The target is a four-helix bundle protein from the Patescibacteria group.

Target sequence: MRDIIVIKADKFAHEVYRVSRLFPKEEIYGLTSQLRRSVLSVVLNVIEGFARNRNLEYLHFLEIAYGSLKESKYLLHFCYKEDILTKKDYTVLISIAEEIGKMIWDRMKRIKNIK

Starting minibinder sequence: RRRSDDDEEIDREFARLFFGDPDGYFDRDEQYRFLRRLYRRFFRGTRFGRFFRRLYRRFAGDEDFLRFLDE

Structure prediction before any mutation:
Amino acid sequence: MRDIIVIKADKFAHEVYRVSRLFPKEEIYGLTSQLRRSVLSVVLNVIEGFARNRNLEYLHFLEIAYGSLKESKYLLHFCYKEDILTKKDYTVLISIAEEIGKMIWDRMKRIKNIK
Amino acid sequence: RRRSDDDEEIDREFARLFFGDPDGYFDRDEQYRFLRRLYRRFFRGTRFGRFFRRLYRRFAGDEDFLRFLDE
Repeated sequence: MRDIIVIKADKFAHEVYRVSRLFPKEEIYGLTSQLRRSVLSVVLNVIEGFARNRNLEYLHFLEIAYGSLKESKYLLHFCYKEDILTKKDYTVLISIAEEIGKMIWDRMKRIKNIK
Repeated sequence: RRRSDDDEEIDREFARLFFGDPDGYFDRDEQYRFLRRLYRRFFRGTRFGRFFRRLYRRFAGDEDFLRFLDE
């Protein structure tokens, strides 16, 4: 059975690729590439963490994924403020990112045994 | 043109979730270290650094943290 965080992060990355196809050409090596790299980094680090058998290693990759997701959130907001993303597209994408972030955060908390 | 009343609320909600820790995962020092690590990894030395600092100053307001970012 595939991991739900991986599934949601993968769908999020595909949606970012779809929306960013319409970004201005002058951003192809700027915002477009940086945003796309950040969402792929979330997916790949969650996958890498899930493949690990040791909790400390798993936690490490989840923390990297969480940081990459924060980068994605920042870039999405920046794109909205620069009128590159519409309010509607931003609102949908940021909501998905927040959901993924909460899932990663809850899993990290569980691994840390924070009590 | 895209600066409606909704725009201000969107920015405030973003900042609250991005710079804050609404679920209490981090204590204050951990939160500061995480945000500095994030800043240094992704934003320092780029065109985004000034925007990051401006957004933080406007909605989070801790000048001690802004100095901490440069250390």

All structures and effects on binding are computed by a prediction model rather than measured.

## Candidate 1: G20N

Prediction places G20N about level with the parent sequence, meaning the best design so far. Binder G20 lies in a loop and only grazes target K70, and asparagine finds no lasting contact. Little changes at the interface, and glycine stays.

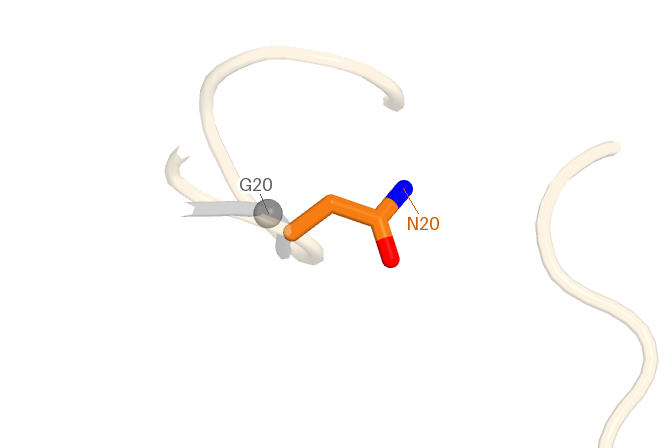
G20N, with no target residue near enough to draw; close-ups show old side chains in gray, new ones in orange and target residues in blue. Dashes in these pictures mark polar contacts in a single prediction; the text goes by what most predictions agree on, which may be fewer bonds.

## Candidate 2: D7L

D7L is a predicted loss for binding. In binder helix 1, D7 hydrogen-bonds to target Y80, which a leucine side chain cannot do. Binder D23, F51 and F52 also lose contacts with target W105, K81 and Y74, respectively, suggesting that the bond helps seat the whole binder. Aspartate is retained.

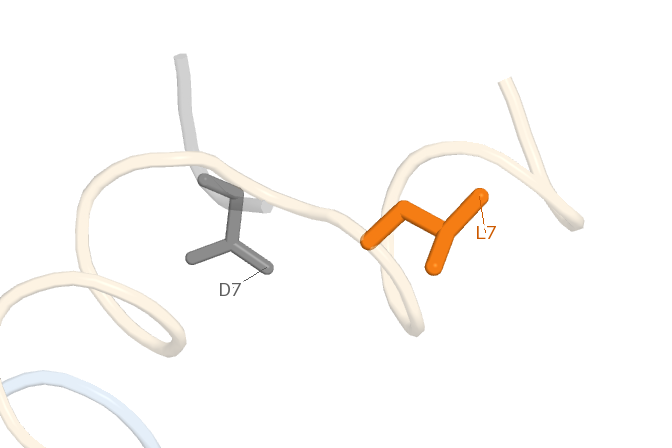
D7L, with the old binder laid onto the new pose and no target residue near enough to draw.

## Candidate 3: D7Q/F51W

Modeled together, D7Q/F51W appear to impair binding. In the parent sequence, D7 bonds to target Y80, while F51 in helix 3 rests against target Y74, H77, F78 and K81. The candidate cannot be placed reliably and is dropped. Lost charge or added bulk could be responsible, but neither is isolated.

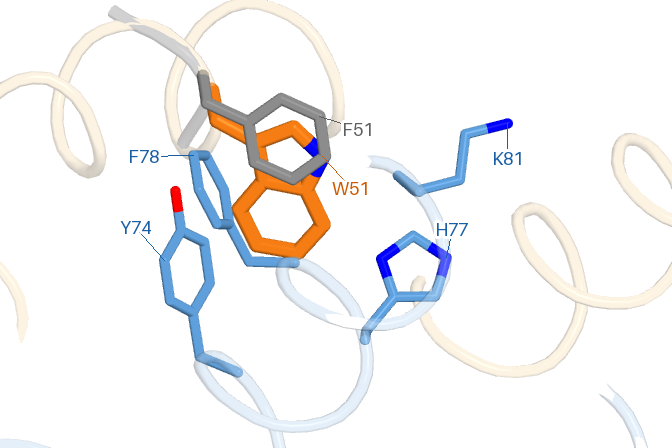
F51W laid onto the parent pose, beside target Y74, H77, F78 and K81.

## Candidate 4: R2Y

Should R2Y be adopted, the target is expected to be held about equally tightly. Neither side chain engages it consistently from the binder's N-terminal loop. A salt bridge appears between binder D23 and target K102 without evident benefit, and the parent sequence stands.

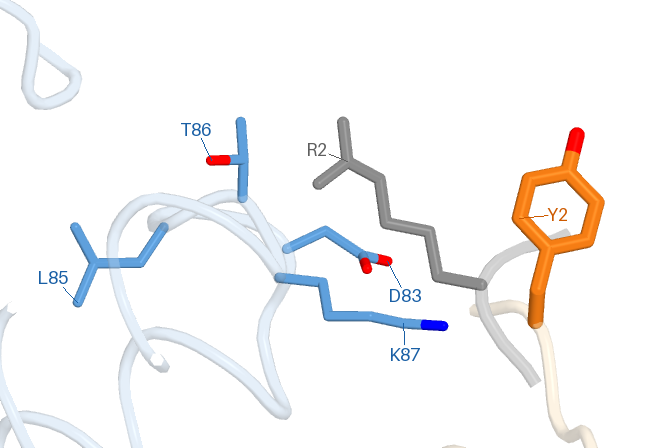
R2Y with target D83, L85, T86 and K87.

## Candidate 5: D6Y/L55H

The D6Y/L55H mutant is predicted to bind less avidly than the parent sequence. Tyrosine removes the charge that pairs binder D6, in helix 1, with target K87. Histidine adds polarity where binder L55, in helix 3, meets target H77. With no dependable pose and two simultaneous changes, the cause is unresolved, and neither is kept.

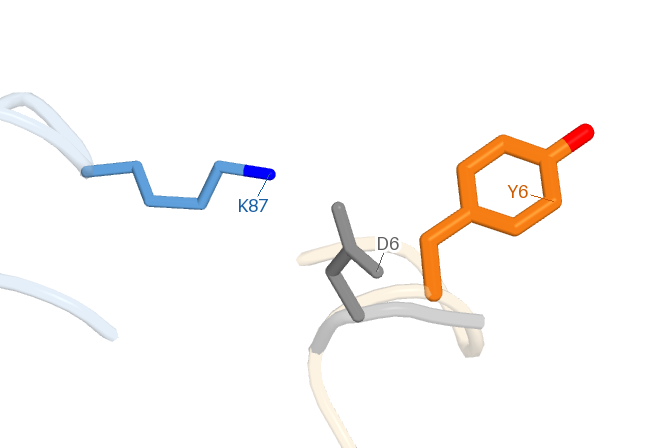
D6Y laid onto the parent pose, beside target K87.

## Candidate 6: F42T

Computed scoring places F42T above the parent sequence. Both side chains lie against target E71 from binder helix 2, but a small polar residue plausibly suits that carboxylate better than a phenyl ring. Elsewhere, binder R3 gains a salt bridge to target D83, and binder F26 meets target Y66. F42T is carried forward.

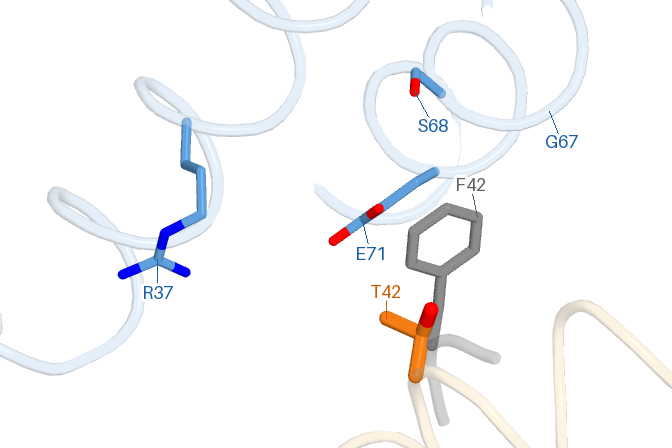
F42T with target R37, G67, S68 and E71.

## Candidate 7: F48L

F48L is a predicted gain for binding. In binder helix 3, leucine preserves the packing against target Y74, L75 and F78 and the backbone hydrogen bond to Y74, while giving up target L31 and Q34. It may fit this largely hydrophobic patch more easily, although the contacts alone do not explain the gain. F48L joins the parent sequence.

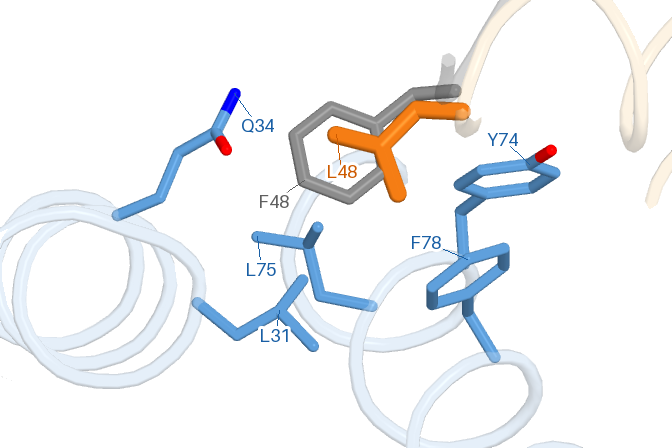
F48L with target L31, Q34, Y74, L75 and F78.

## Candidate 8: F34N/F51H

The pair modeled here is F34N/F51H, and it appears to enhance binding. Binder F34 in helix 2 touches target G67, whereas asparagine has no stable partner. At binder position 51, histidine keeps target Y74, F78 and K81 but releases H77. Binder D7 also gains a salt bridge to target K87. Smaller, more polar residues may suit these sites, but neither replacement can be credited alone. Both are carried forward.

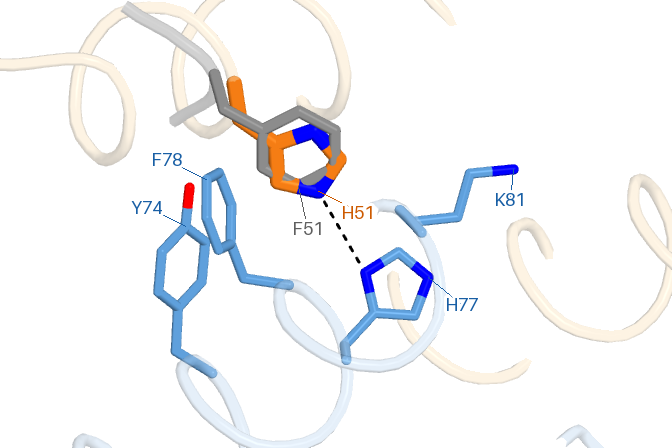
F51H with target Y74, H77, F78 and K81.

## Candidate 9: D23F

With D23F, the target is expected to be held about as tightly as before. Binder loop residue D23 has no persistent contact in this parent sequence. Phenylalanine lies against target K102 and W105 and adds a backbone hydrogen bond to W105. These extra contacts bring no clear advantage, so aspartate stays.

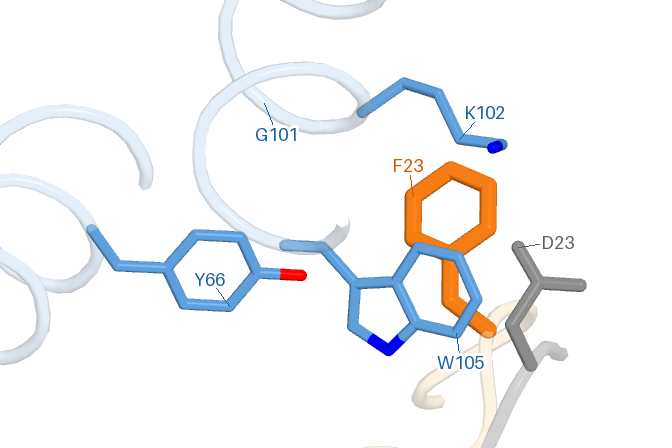
D23F with target Y66, G101, K102 and W105.

## Candidate 10: D6E

The D6E mutant is predicted to bind much as the parent sequence does. Binder D6 now only brushes target K87, while the longer glutamate forms a salt bridge with it, and binder T42 settles against target E71. The bridge may be redundant because binder D7 already pairs with that lysine. D6E is not adopted.

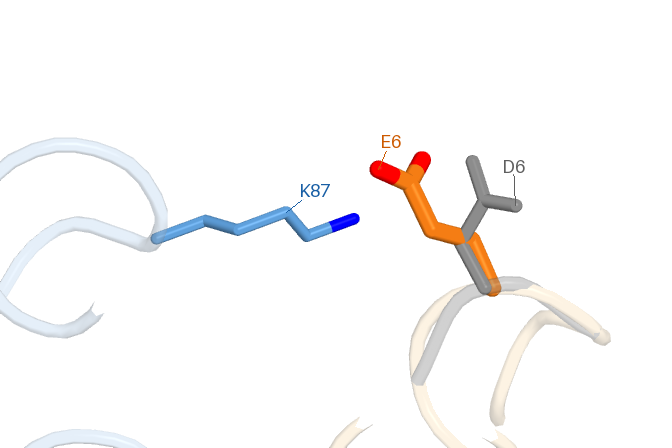
D6E with target K87.

## Candidate 11: R41H

Prediction puts R41H roughly level with the parent sequence. Binder R41 in helix 2 forms a salt bridge with target E71, and histidine makes no lasting contact in its place. The bridge therefore seems to contribute little, as is common for solvent-exposed ion pairs. Arginine remains.

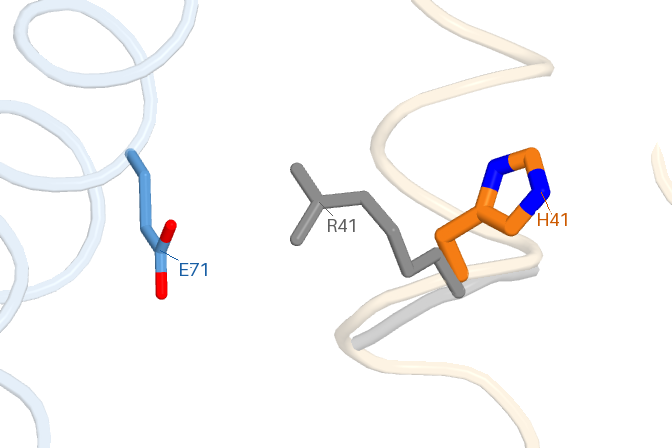
R41H with target E71.

## Candidate 12: I10W/F14L

I10W/F14L is a large predicted loss for binding. In binder helix 1, I10 fits against target Y80, K87 and Y90, and F14 against target K73, Y74, H77 and I94. The candidate has no reliable placement and is discarded. Tryptophan may crowd the first site, or leucine may underfill the second, but their effects cannot be separated.

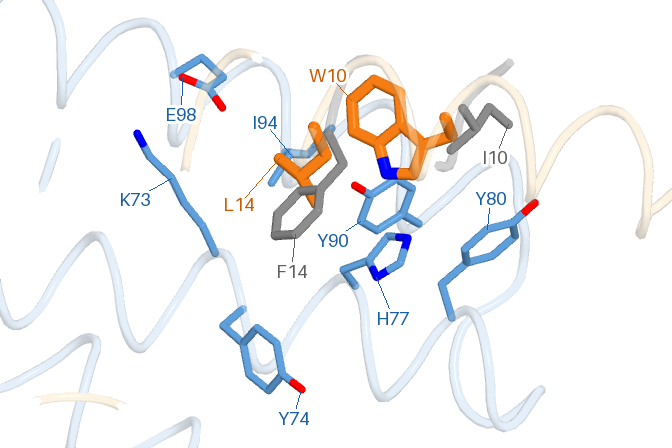
I10W/F14L laid onto the parent pose, with target K73, Y74, H77, Y80, Y90, I94 and E98.

## Candidate 13: R41K

When modeled, R41K appears to leave binding essentially unaffected. Lysine keeps the positive charge but does not sustain arginine's salt bridge to target E71. As with histidine, this suggests that the bridge is dispensable. The parent sequence is unchanged.

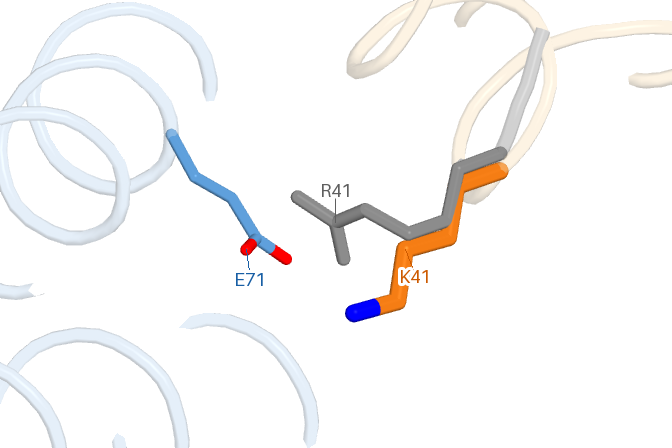
R41K with target E71.

## Candidate 14: T42S

Should T42S be adopted, the target is predicted to be held more tightly. Binder T42 now only skims target Q34 and E71. Serine makes a backbone hydrogen bond to Q34 and a hydrogen bond to E71, and binder F43 also comes to rest against that glutamate. Removing the methyl group probably lets helix 2 sit better against these polar partners. T42S is carried forward.

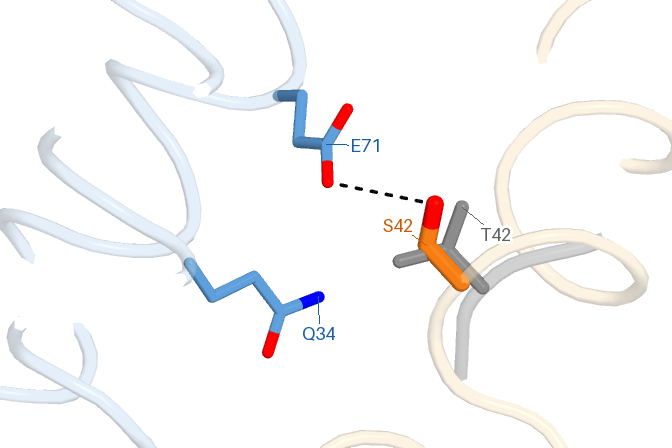
T42S with target Q34 and E71.

## Candidate 15: R3E/F14Y

The R3E/F14Y mutant is expected to bind far less avidly than the parent sequence. Binder loop residue R3 has no stable partner here, whereas glutamate pairs with target K81. At binder position 14, tyrosine still packs against target K73, H77 and I94 and hydrogen-bonds to the backbone of target K73 and Y74, but loses the packing with Y74. Accommodating a hydroxyl may cost more than the new bonds return, though the charge reversal could also contribute. Both replacements are rejected.

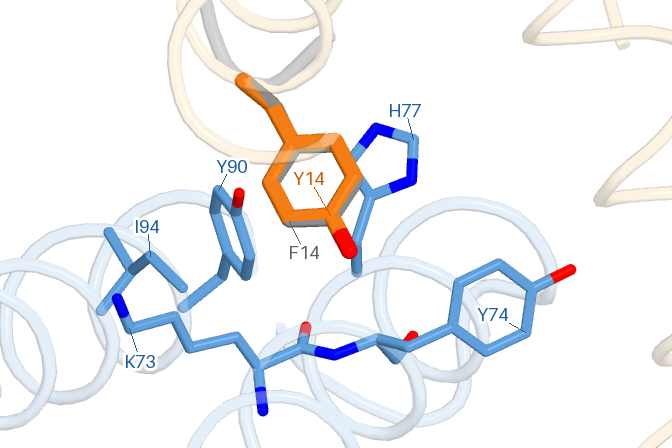
F14Y with target K73, Y74, H77, Y90 and I94.

## Candidate 16: D23F

Computed again, now alongside S42, D23F is about level with the parent sequence. Binder D23 here already touches target W105 and makes a backbone hydrogen bond to it. Phenylalanine preserves both interactions and adds target K102, again without evident benefit, and is not kept.

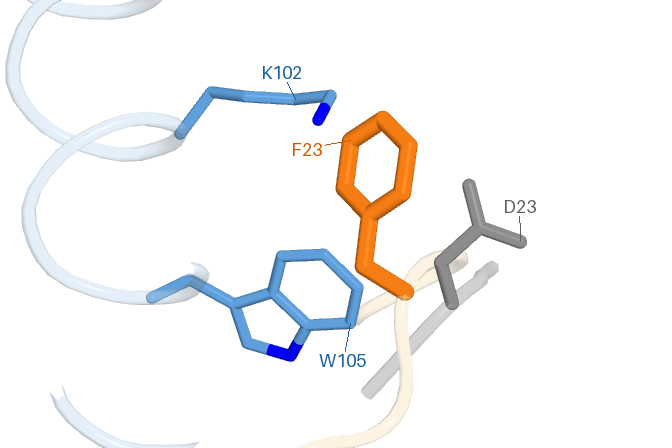
D23F with target K102 and W105.

## Resulting design

The best design carries F34N/F42S/F48L/F51H. It is predicted to bind far better than the starting sequence, with a confidently modeled interface.

Final sequence: RRRSDDDEEIDREFARLFFGDPDGYFDRDEQYRNLRRLYRRSFRGTRLGRHFRRLYRRFAGDEDFLRFLDE

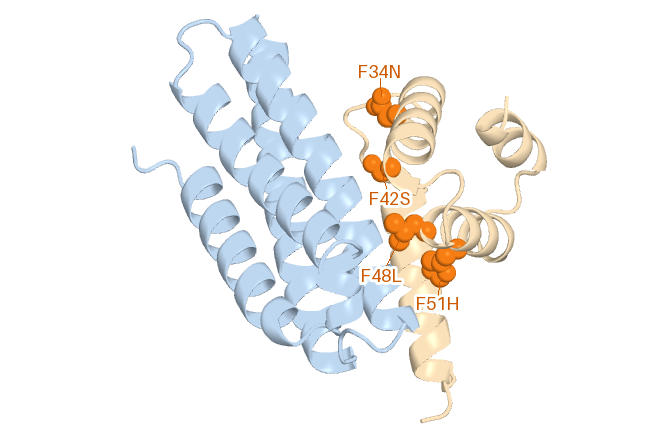
The final complex, with the target in pale blue, the binder in pale orange and side chains that differ from the start as orange spheres.

The predictions favor a hydrophobic face built around target Y74, which binder F14, F18, F43, L48, H51 and F52 all contact. Binder I10 extends this face toward target Y80 and Y90, L55 covers target H77, and the loop's Y25 lies against target W105, M108 and K112. Acidic side chains appear to suit the flank, where binder D7 engages target Y80 and K87, and binder D11 engages target H77 and K81.

Smaller side chains are preferred at several binder positions. Position 42 favors a small hydroxyl residue facing target Q34 and E71, with serine ahead of threonine and threonine ahead of phenylalanine. Leucine is preferred to phenylalanine at 48, and N34 and H51 are favored as a pair.

The predictions argue against leucine at binder position 7 and against the pairs D7Q/F51W and D6Y/L55H. They most strongly favor leaving I10 and F14 intact, since both large losses alter that patch, although each involves two replacements. Adding aromatic contact at binder position 23 or a salt bridge at position 6 offers no clear predicted gain.